# Fitting a nanobody to an acidic helix and loop on a DUF3343 protein

## The target and its site

The target is a DUF3343 domain-containing protein from *Veillonella*; the stretch used here may be only one domain of it. The binder is a nanobody, a single antibody domain that makes contact through three loops, CDR1, CDR2 and CDR3. The structures and binding effects described here are plausible, but all are computed, and none has been measured. Residues are numbered sequentially along each chain, not by an antibody scheme.

Target sequence: YYKSVRYYGFYCRRKFSEIIMDIVILFTSYYFADKTDKILTKEGLDFKLIPVPTEISDACGLAIRIKPELLTSVQQIMEENRISSSHIYYYEKGKKPILYK

Starting nanobody: EVKLVESGGGLVQPGGSLRLSCAASGSISSFYRVGWYRQTPGKQRDLVADIKSNGRTEYGDSVKGRFTISRDNTKNTVYLQMNSLKPEDTAVYYCYGKYSLRKPYWGQGTQVTVSS

Modelled complex:
């Protein structure tokens, strides 16, 4: 961003560039994605329900996107509700995803 | 094995202010809810305030407008600013954090006494 704007496009992103990539969790079914969305919304977790990013897959599907520090909480909540995920990635828009597990 | 340690309690006059701090041995930002409960002898713990990872806060009715919860992830700490303190606010204040739906993690508590 450029220097002409002291906070041009990336001023906040530069301040948070120390923060690693987000986590995207894919589900084995739309039912599990919907169930996760409802539970995490009720509990006040900071997440987004998104279409599976094209950097990860061209297939239709839903995923959730979270900050990495919430991964343990989300995994435990999913376990407590018997929600199955398929894959989990480190994700940044426009970059190749990195498989977490 | 996350540990929560409260500090900042003590004796204060009615109308005074205190700031409680809660430090975590793990990352405080990993809890999806963090906050404070308080307990007087012979009573159950009551919600004072909490803050969720989406930024939403909740306050007990008796403290609304007087207490403010905040979180500083860079210092790994949750704060409770207590203003306009009343004798009825005298209690042990417990920090808590949640990773899951089932079991919160509790600190050991810090005593707040509001008395002239």
């Amino acid at each position: 961003y450029y220097k002409s704007v002291r906070y041009y496009g990336f001023y906040c992103r530069r301040k948070f560039s120390e923060i690693i990539m987000d986590i995207v969790i894919l589900f084995t079914s739309y039912y599990f994605a919907d169930k996760t969305d409802k539970i995490l919304t009720k509990e006040g977790l900071d997440f987004k329900l998104i279409p599976v990013p094209t950097e990860i897959s061209d297939a239709c599907g839903l995923a959730i996107r979270i900050k990495p520090e919430l991964l343990t909480s989300v995994q435990q909540i999913m376990e407590e509700n018997r929600i199955s995920s398929s894959h989990i990635y480190y994700y940044e828009k426009g970059k190749k995803p990195i498989l977490y597990k | 094995e996350v540990k929560l340690v409260e500090s900042g309690g003590g004796l204060v006059q009615p109308g005074g202010s205190l700031r409680l701090s809660c430090a975590a041995s793990g990352s405080i930002s990993s809890f999806y809810r963090v906050g404070w409960y308080r307990q007087t002898p012979g009573k159950q713990r009551d919600l004072v305030a909490d803050i969720k990872s989406n930024g939403r806060t909740e306050y007990g009715d008796s403290v609304k407008g007087r207490f403010t919860i905040s979180r500083d992830n860079t210092k790994n700490t949750v704060y409770l600013q207590m203003n306009s303190l009343k004798p009825e606010d005298t209690a042990v204040y417990y920090c808590y954090g949640k990773y899951s739906l089932r079991k919160p993690y509790w600190g050991q508590g810090t005593q707040v006494t509001v008395s002239s």

The site combines helical residues, from Glu43 and from Glu69 through Asn81, with a short loop, Gly44 to Asp46. It is rich in acid (Glu43, Asp46, Glu69, Glu80), with nonpolar Leu45, Leu70 and Ile77 set among the charges. In the starting model, the binder's CDR1 meets Glu43 and the helix near Ser73, CDR2 lies against the loop, and CDR3 runs along the helix towards Glu80.

## CDR1 and the ground around Glu43

Step 1 combined Ser30Ile + Arg33Lys + Thr57Ile. The binder's Ser30 used its side chain to hydrogen-bond the backbone of target Glu69, and its own backbone to reach Ser73. Arg33 formed a salt bridge with Glu43, while Thr57, in CDR2, had no steady contact. With these three swaps, the binder was predicted to grip the target better, and all three were carried forward. Ile30 gave up the bond to Glu69 but kept the one to Ser73, and Lys33 kept the salt bridge. Binder Tyr99 now also packed against Thr72 and Gln76, which may account for part of the gain, though the swaps cannot be separated.

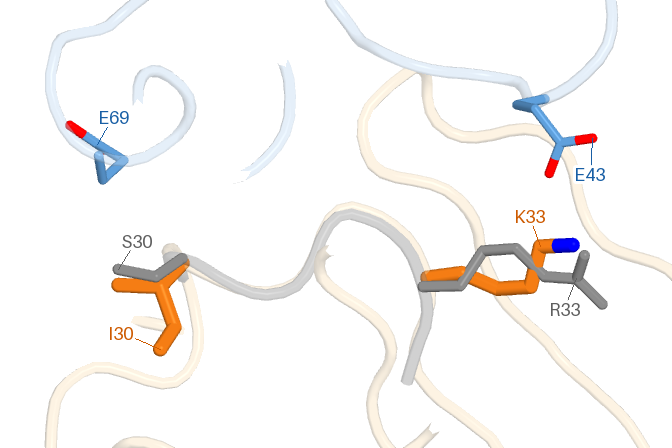
Ser30Ile and Arg33Lys near target residues Glu43 and Glu69, with the old side chains gray, the new ones orange and the target's residues blue. Only one of the repeated predictions is pictured each time, with dashes for its possible hydrogen bonds; the text goes by what most predictions agree on, which may be fewer bonds.

Step 2 took that working design and added Ser29Trp + Arg56Tyr + Lys98Ser. Ser29 rested against Glu69, the Arg56 side chain hydrogen-bonded the backbone of Lys42, and Lys98 had no steady contact. The complex was predicted to form less readily, so the working design stayed as it was. The model did not settle on a reliable placement for the variant, so its new contacts are unknown. Loss of the Arg56 hydrogen bond is one possible contributor.

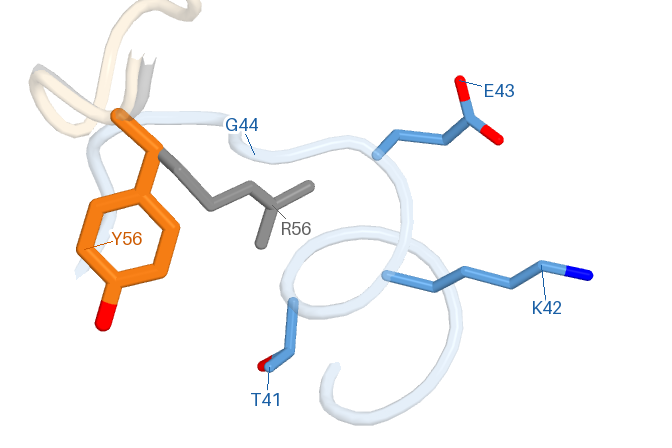
Arg56Tyr laid onto the earlier design's pose, near target residues Thr41, Lys42, Glu43 and Gly44.

Step 3 paired Tyr32Leu + Tyr99Asn. Tyr32 hydrogen-bonded Glu43 and packed against Glu43, Leu45 and Ile77; Tyr99, in CDR3, packed against Thr72 and Gln76 while its backbone bonded to Ser73. The takeaway for the pair is that predicted binding deteriorated greatly, and neither swap was kept. No dependable pose emerged. Leucine cannot make tyrosine's hydrogen bond to Glu43, which probably hurt, but the share belonging to each swap is unknown.

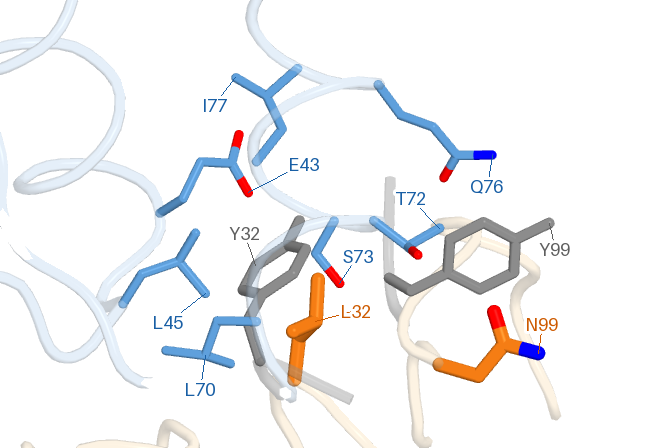
Tyr32Leu and Tyr99Asn near target residues Glu43, Leu45, Leu70, Thr72, Ser73, Gln76 and Ile77.

## CDR2 against the Gly44 to Asp46 loop

Step 4 was a single swap, Asn54Asp. Asn54 shared a backbone-to-backbone hydrogen bond with Gly44 and packed against Gly44 and Asp46. When Asn54Asp was introduced into the working design, predicted binding was left essentially unchanged, and Asn54 was retained. Asp54 made the same contacts. The two side chains are close in size, which probably explains why the fit survived the added negative charge.

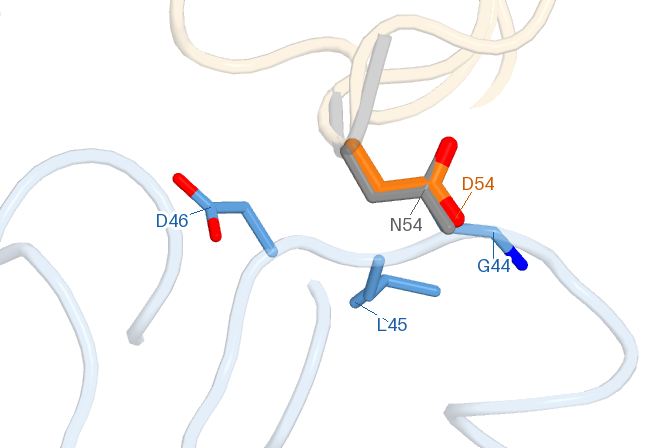
Asn54Asp near target residues Gly44, Leu45 and Asp46.

Step 5 brought together Phe31Leu + Ser53Asp + Tyr99Glu. Phe31 had no steady contact. Ser53 was busy: its backbone bonded to that of Gly44, its side chain bonded to the backbones of Gly44 and Asp46, and it packed against Leu70. Tyr99 still lay on Thr72 and Gln76, with its backbone bonded to Ser73. With this trio, the binder was predicted to grip the target far worse, and the working design did not change. The variant's pose was too uncertain to read contacts from. Two new negative charges facing an acidic site would plausibly be repelled.

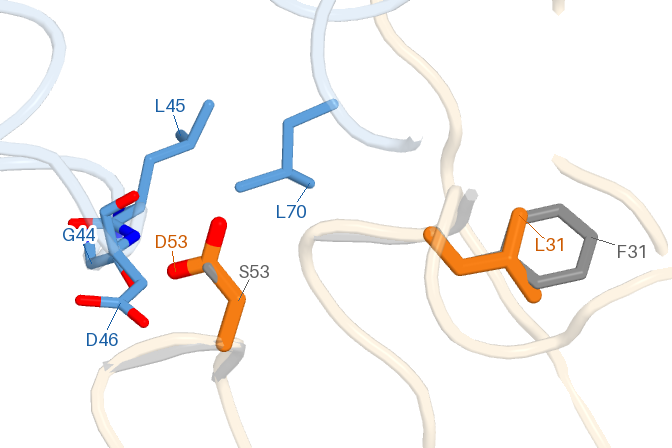
Ser53Asp and Phe31Leu laid onto the earlier design's pose, near target residues Gly44, Leu45, Asp46 and Leu70.

Step 6 moved to CDR3 with Tyr99Trp + Ser100Asp + Leu101Val. Tyr99 had the contacts just described; Ser100 hydrogen-bonded Glu80 and packed against Gln76; Leu101 packed against Glu43, Ile77 and Glu80, with its backbone bonded to Glu80. The altered complex was predicted to form much less readily, and the working design stood. Again the contacts could not be modelled reliably. Asp100 would place a negative charge close to Glu80, a likely source of repulsion, though the other two swaps may share the blame.

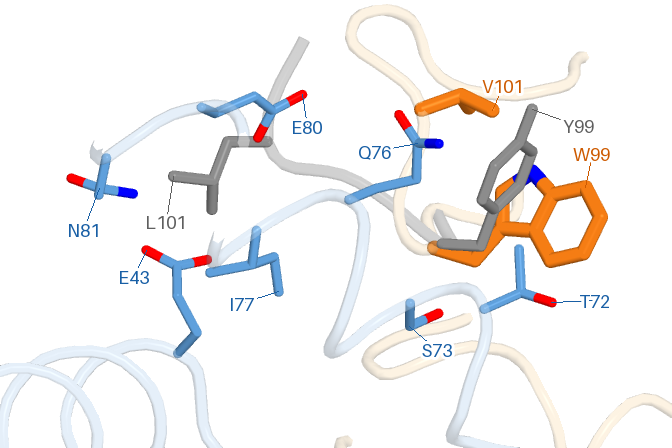
Leu101Val and Tyr99Trp laid onto the earlier design's pose, near target residues Glu43, Thr72, Ser73, Gln76, Ile77, Glu80 and Asn81.

Step 7 joined Ser53Tyr + Tyr99Glu, replacing the serine that bonded with the Gly44 to Asp46 loop and the tyrosine that lay on Thr72 and Gln76. The takeaway for this pair is a large predicted loss of binding, and neither swap was adopted. The model offered no trustworthy pose. Tyrosine is far bulkier than serine and may not fit where Ser53 sat close to the loop, but Tyr99Glu could be equally responsible.

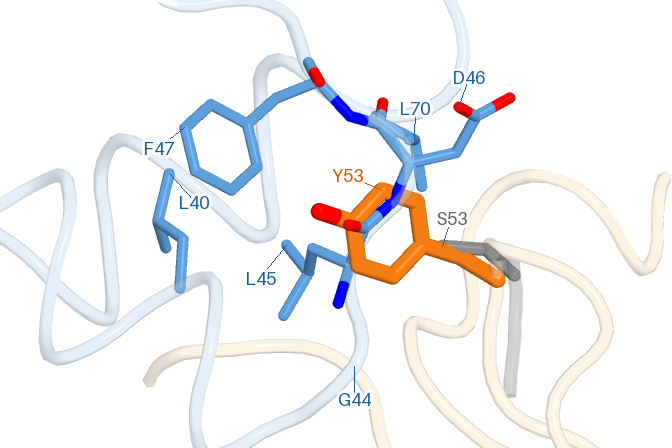
Ser53Tyr laid onto the earlier design's pose, near target residues Leu40, Gly44, Leu45, Asp46, Phe47 and Leu70.

## CDR3 and the helix at Glu80

Step 8 was Lys98Leu alone, at a CDR3 position with no steady contact to the target. When it was introduced into the working design, predicted binding weakened, and Lys98 stayed. The new pose was unclear, and the old contacts do not explain the result. A general attraction between lysine's positive charge and this acidic site is one possibility.

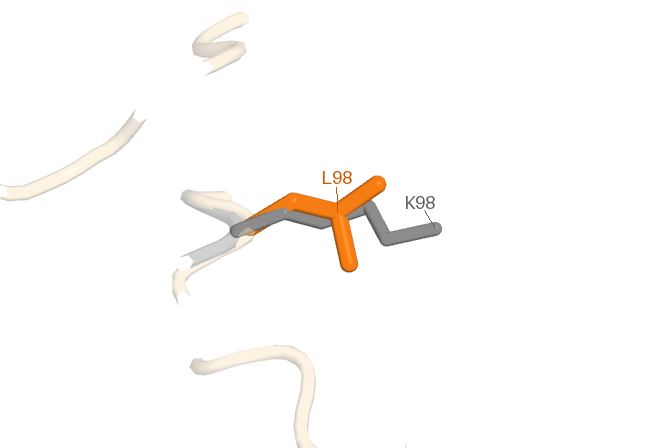
Lys98Leu laid onto the earlier design's pose, with no target residue close enough to be drawn.

Step 9 paired Leu101Ile + Arg102Tyr. Leu101 packed against Glu43, Ile77 and Glu80, and its backbone bonded to Glu80; Arg102 packed against Glu80 and formed a salt bridge with it. With both swaps, the binder was predicted to grip the target worse, and the working design kept Leu101 and Arg102. Ile101 retained the backbone bond and its packing on Glu43 and Ile77, but not on Glu80. Tyr102 still packed against Glu80, yet it carries no positive charge, so the lost salt bridge is a likely part of the cost.

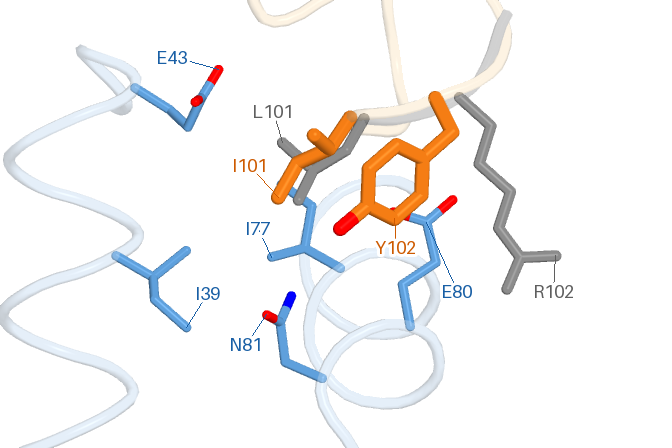
Leu101Ile and Arg102Tyr near target residues Ile39, Glu43, Ile77, Glu80 and Asn81.

Step 10 spanned all three loops with Lys33Arg + Lys52Arg + Tyr99Phe. Lys33 held its salt bridge to Glu43, Lys52 packed against Gly44, and Tyr99 sat on Thr72 and Gln76, its backbone bonded to Ser73. The complex was predicted to form about as readily as before, and the three swaps were not carried forward. Arg33 made only marginal contact with Glu43, while Arg52 still packed against Gly44. Phe99 kept Tyr99's contacts and added packing on Ser73, which suggests that the tyrosine hydroxyl mattered little.

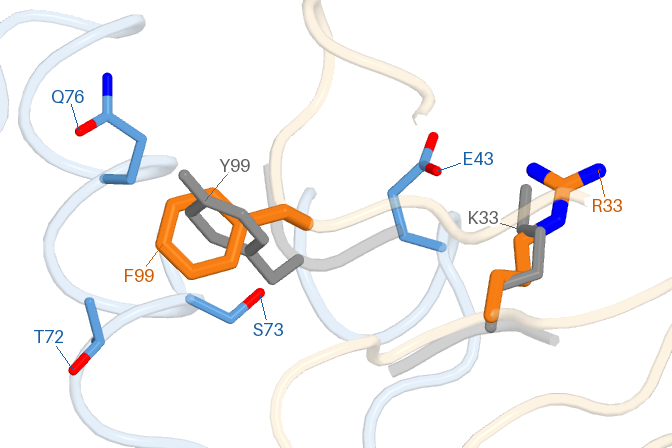
Tyr99Phe and Lys33Arg near target residues Glu43, Thr72, Ser73 and Gln76.

## The nonpolar patch at Leu45, Leu70 and Ile77

Step 11 combined Tyr32Glu + Ser53Asn. Tyr32 bonded to Glu43 and packed against Glu43, Leu45 and Ile77; Ser53 bonded with Gly44 and Asp46 and packed against Leu70. The takeaway for these two is that predicted binding deteriorated greatly, leaving the working design in place. No firm pose was available. Glu32 would probably be repelled by Glu43, though the contribution of Ser53Asn cannot be separated.

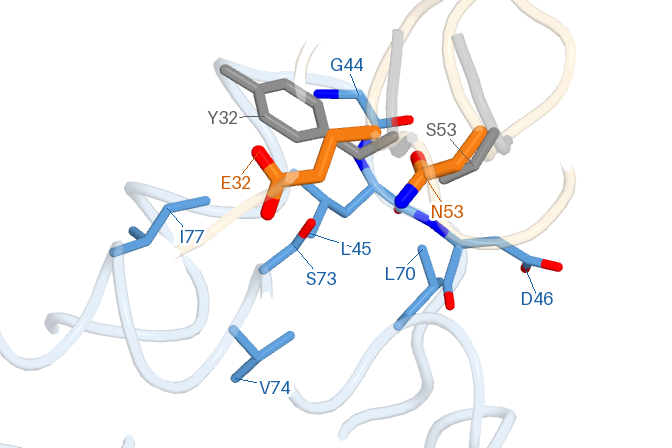
Tyr32Glu and Ser53Asn laid onto the earlier design's pose, near target residues Gly44, Leu45, Asp46, Leu70, Ser73, Val74 and Ile77.

Step 12 introduced Ser53Arg + Leu101Phe, replacing the same loop-binding serine and the leucine that packed against Glu43, Ile77 and Glu80. Relative to the working design, predicted binding was much weakened, and both original residues remained. The variant's contacts could not be assigned with confidence. Both new side chains are larger than the old ones, so crowding is a reasonable inference.

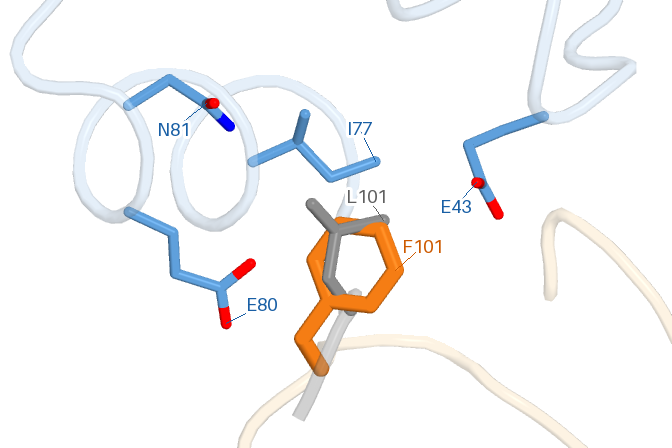
Leu101Phe laid onto the earlier design's pose, near target residues Glu43, Ile77, Glu80 and Asn81.

Step 13 put Leu101Arg + Arg102Lys into CDR3, replacing the leucine on Ile77 and the arginine paired with Glu80. This binder was predicted to grip the target worse, and the working design was unchanged. Its pose was not reliable. Arg102Lys preserves the positive charge, so the loss of a nonpolar side chain beside Ile77 may matter more, but that remains unproven.

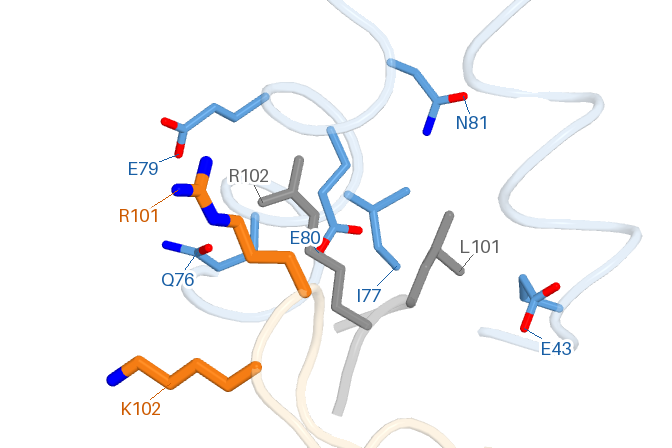
Leu101Arg and Arg102Lys laid onto the earlier design's pose, near target residues Glu43, Gln76, Ile77, Glu79, Glu80 and Asn81.

## The helix face at Thr72 and Gln76

Step 14 was Tyr99Leu alone, replacing the aromatic ring that packed against Thr72 and Gln76. The complex was predicted to form far more readily, and Leu99 entered the working design. It kept the packing and the backbone bond to Ser73, while the backbone of Arg102 gained a hydrogen bond to Glu80. So modest a change in contacts does not fully explain so large an effect; a compact, nonpolar side chain may simply suit this spot better.

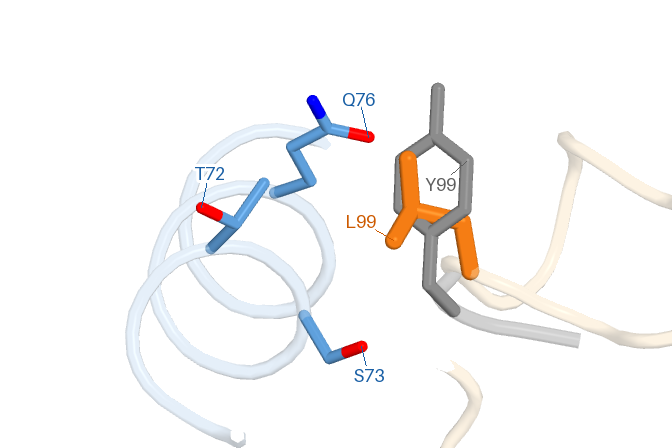
Tyr99Leu near target residues Thr72, Ser73 and Gln76.

Step 15 paired Phe31Leu + Lys103Thr. Phe31 had no steady contact, whereas Lys103 hydrogen-bonded Gln76 and packed against it. The takeaway for the pair is that predicted binding improved, and both swaps were carried forward. Leu31 still had no steady contact, and Thr103 only grazed Gln76 and Glu80. The contacts therefore do not explain the gain, nor show which swap produced it.

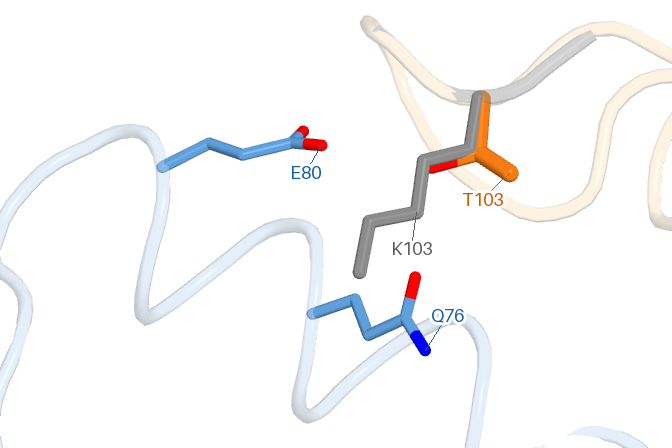
Lys103Thr near target residues Gln76 and Glu80.

Step 16 combined Tyr32Phe + Leu99Ser + Arg102Ser. Tyr32 bonded to Glu43 and packed against Glu43, Leu45, Ser73 and Ile77; Leu99 packed against Thr72 and Gln76, with its backbone bonded to Ser73; Arg102 packed against Glu80 and bonded to it through its backbone. When the three were introduced into the working design, predicted binding was much weakened, and none was kept. Phe32 lost the bond to Glu43 and the packing on Ser73. Ser99 kept only its backbone bond, and Ser102 bonded to Glu80 without packing on it. Small, polar Ser99 probably cost useful packing, though all three swaps may contribute.

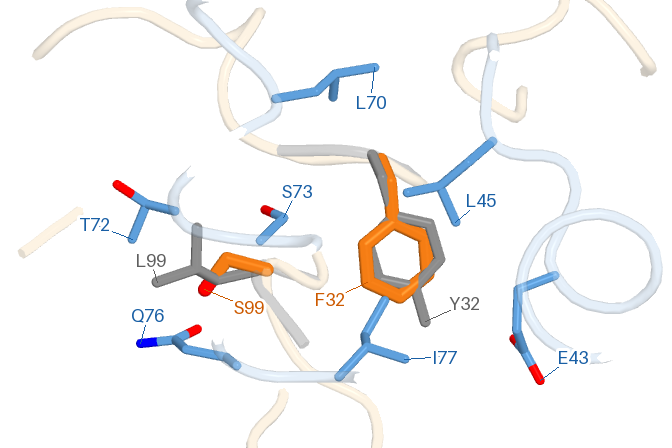
Tyr32Phe and Leu99Ser near target residues Glu43, Leu45, Leu70, Thr72, Ser73, Gln76 and Ile77.

The best design overall is therefore the one reached at step 15. It differs from the start by Ser30Ile, Phe31Leu, Arg33Lys, Thr57Ile, Tyr99Leu and Lys103Thr, and is predicted to bind far better than the starting nanobody.

Best design: EVKLVESGGGLVQPGGSLRLSCAASGSISILYKVGWYRQTPGKQRDLVADIKSNGRIEYGDSVKGRFTISRDNTKNTVYLQMNSLKPEDTAVYYCYGKLSLRTPYWGQGTQVTVSS

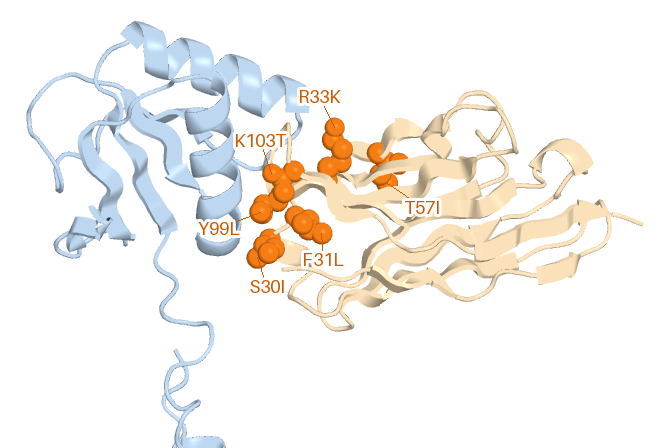
The whole final complex, with the target pale blue, the binder pale orange and the side chains that differ from the start shown as orange spheres.

## What this target wants from a binder

The predictions favor a nonpolar side chain at position 99, against Thr72 and Gln76. Leucine is the clearest choice, since it was tested alone; phenylalanine appeared in a set that held steady, while sets with asparagine, glutamate, tryptophan or serine there all fared much worse.

At position 32, they favor tyrosine, which both packs on the nonpolar patch and bonds to Glu43. Leucine, glutamate and phenylalanine each appeared in sets that lost heavily. Position 53 seems to want a small serine against the Gly44 to Asp46 loop, as every set replacing it did much worse. Leucine at 101 and arginine at 102 also look worth keeping, beside Ile77 and Glu80 respectively. The evidence at all four positions comes from combined swaps, so it is suggestive only.

Positive charge suits this acidic surface, but not equally everywhere. Lysine at 98 is supported by a single swap, and lysine at 33 pairs with Glu43, yet replacing Lys103 with threonine was part of an improvement. Position 54 tolerates asparagine or aspartate. Elsewhere, the safer course is to avoid new acids facing Glu43, Asp46 or Glu80, and bulky side chains where Ser53 meets the loop.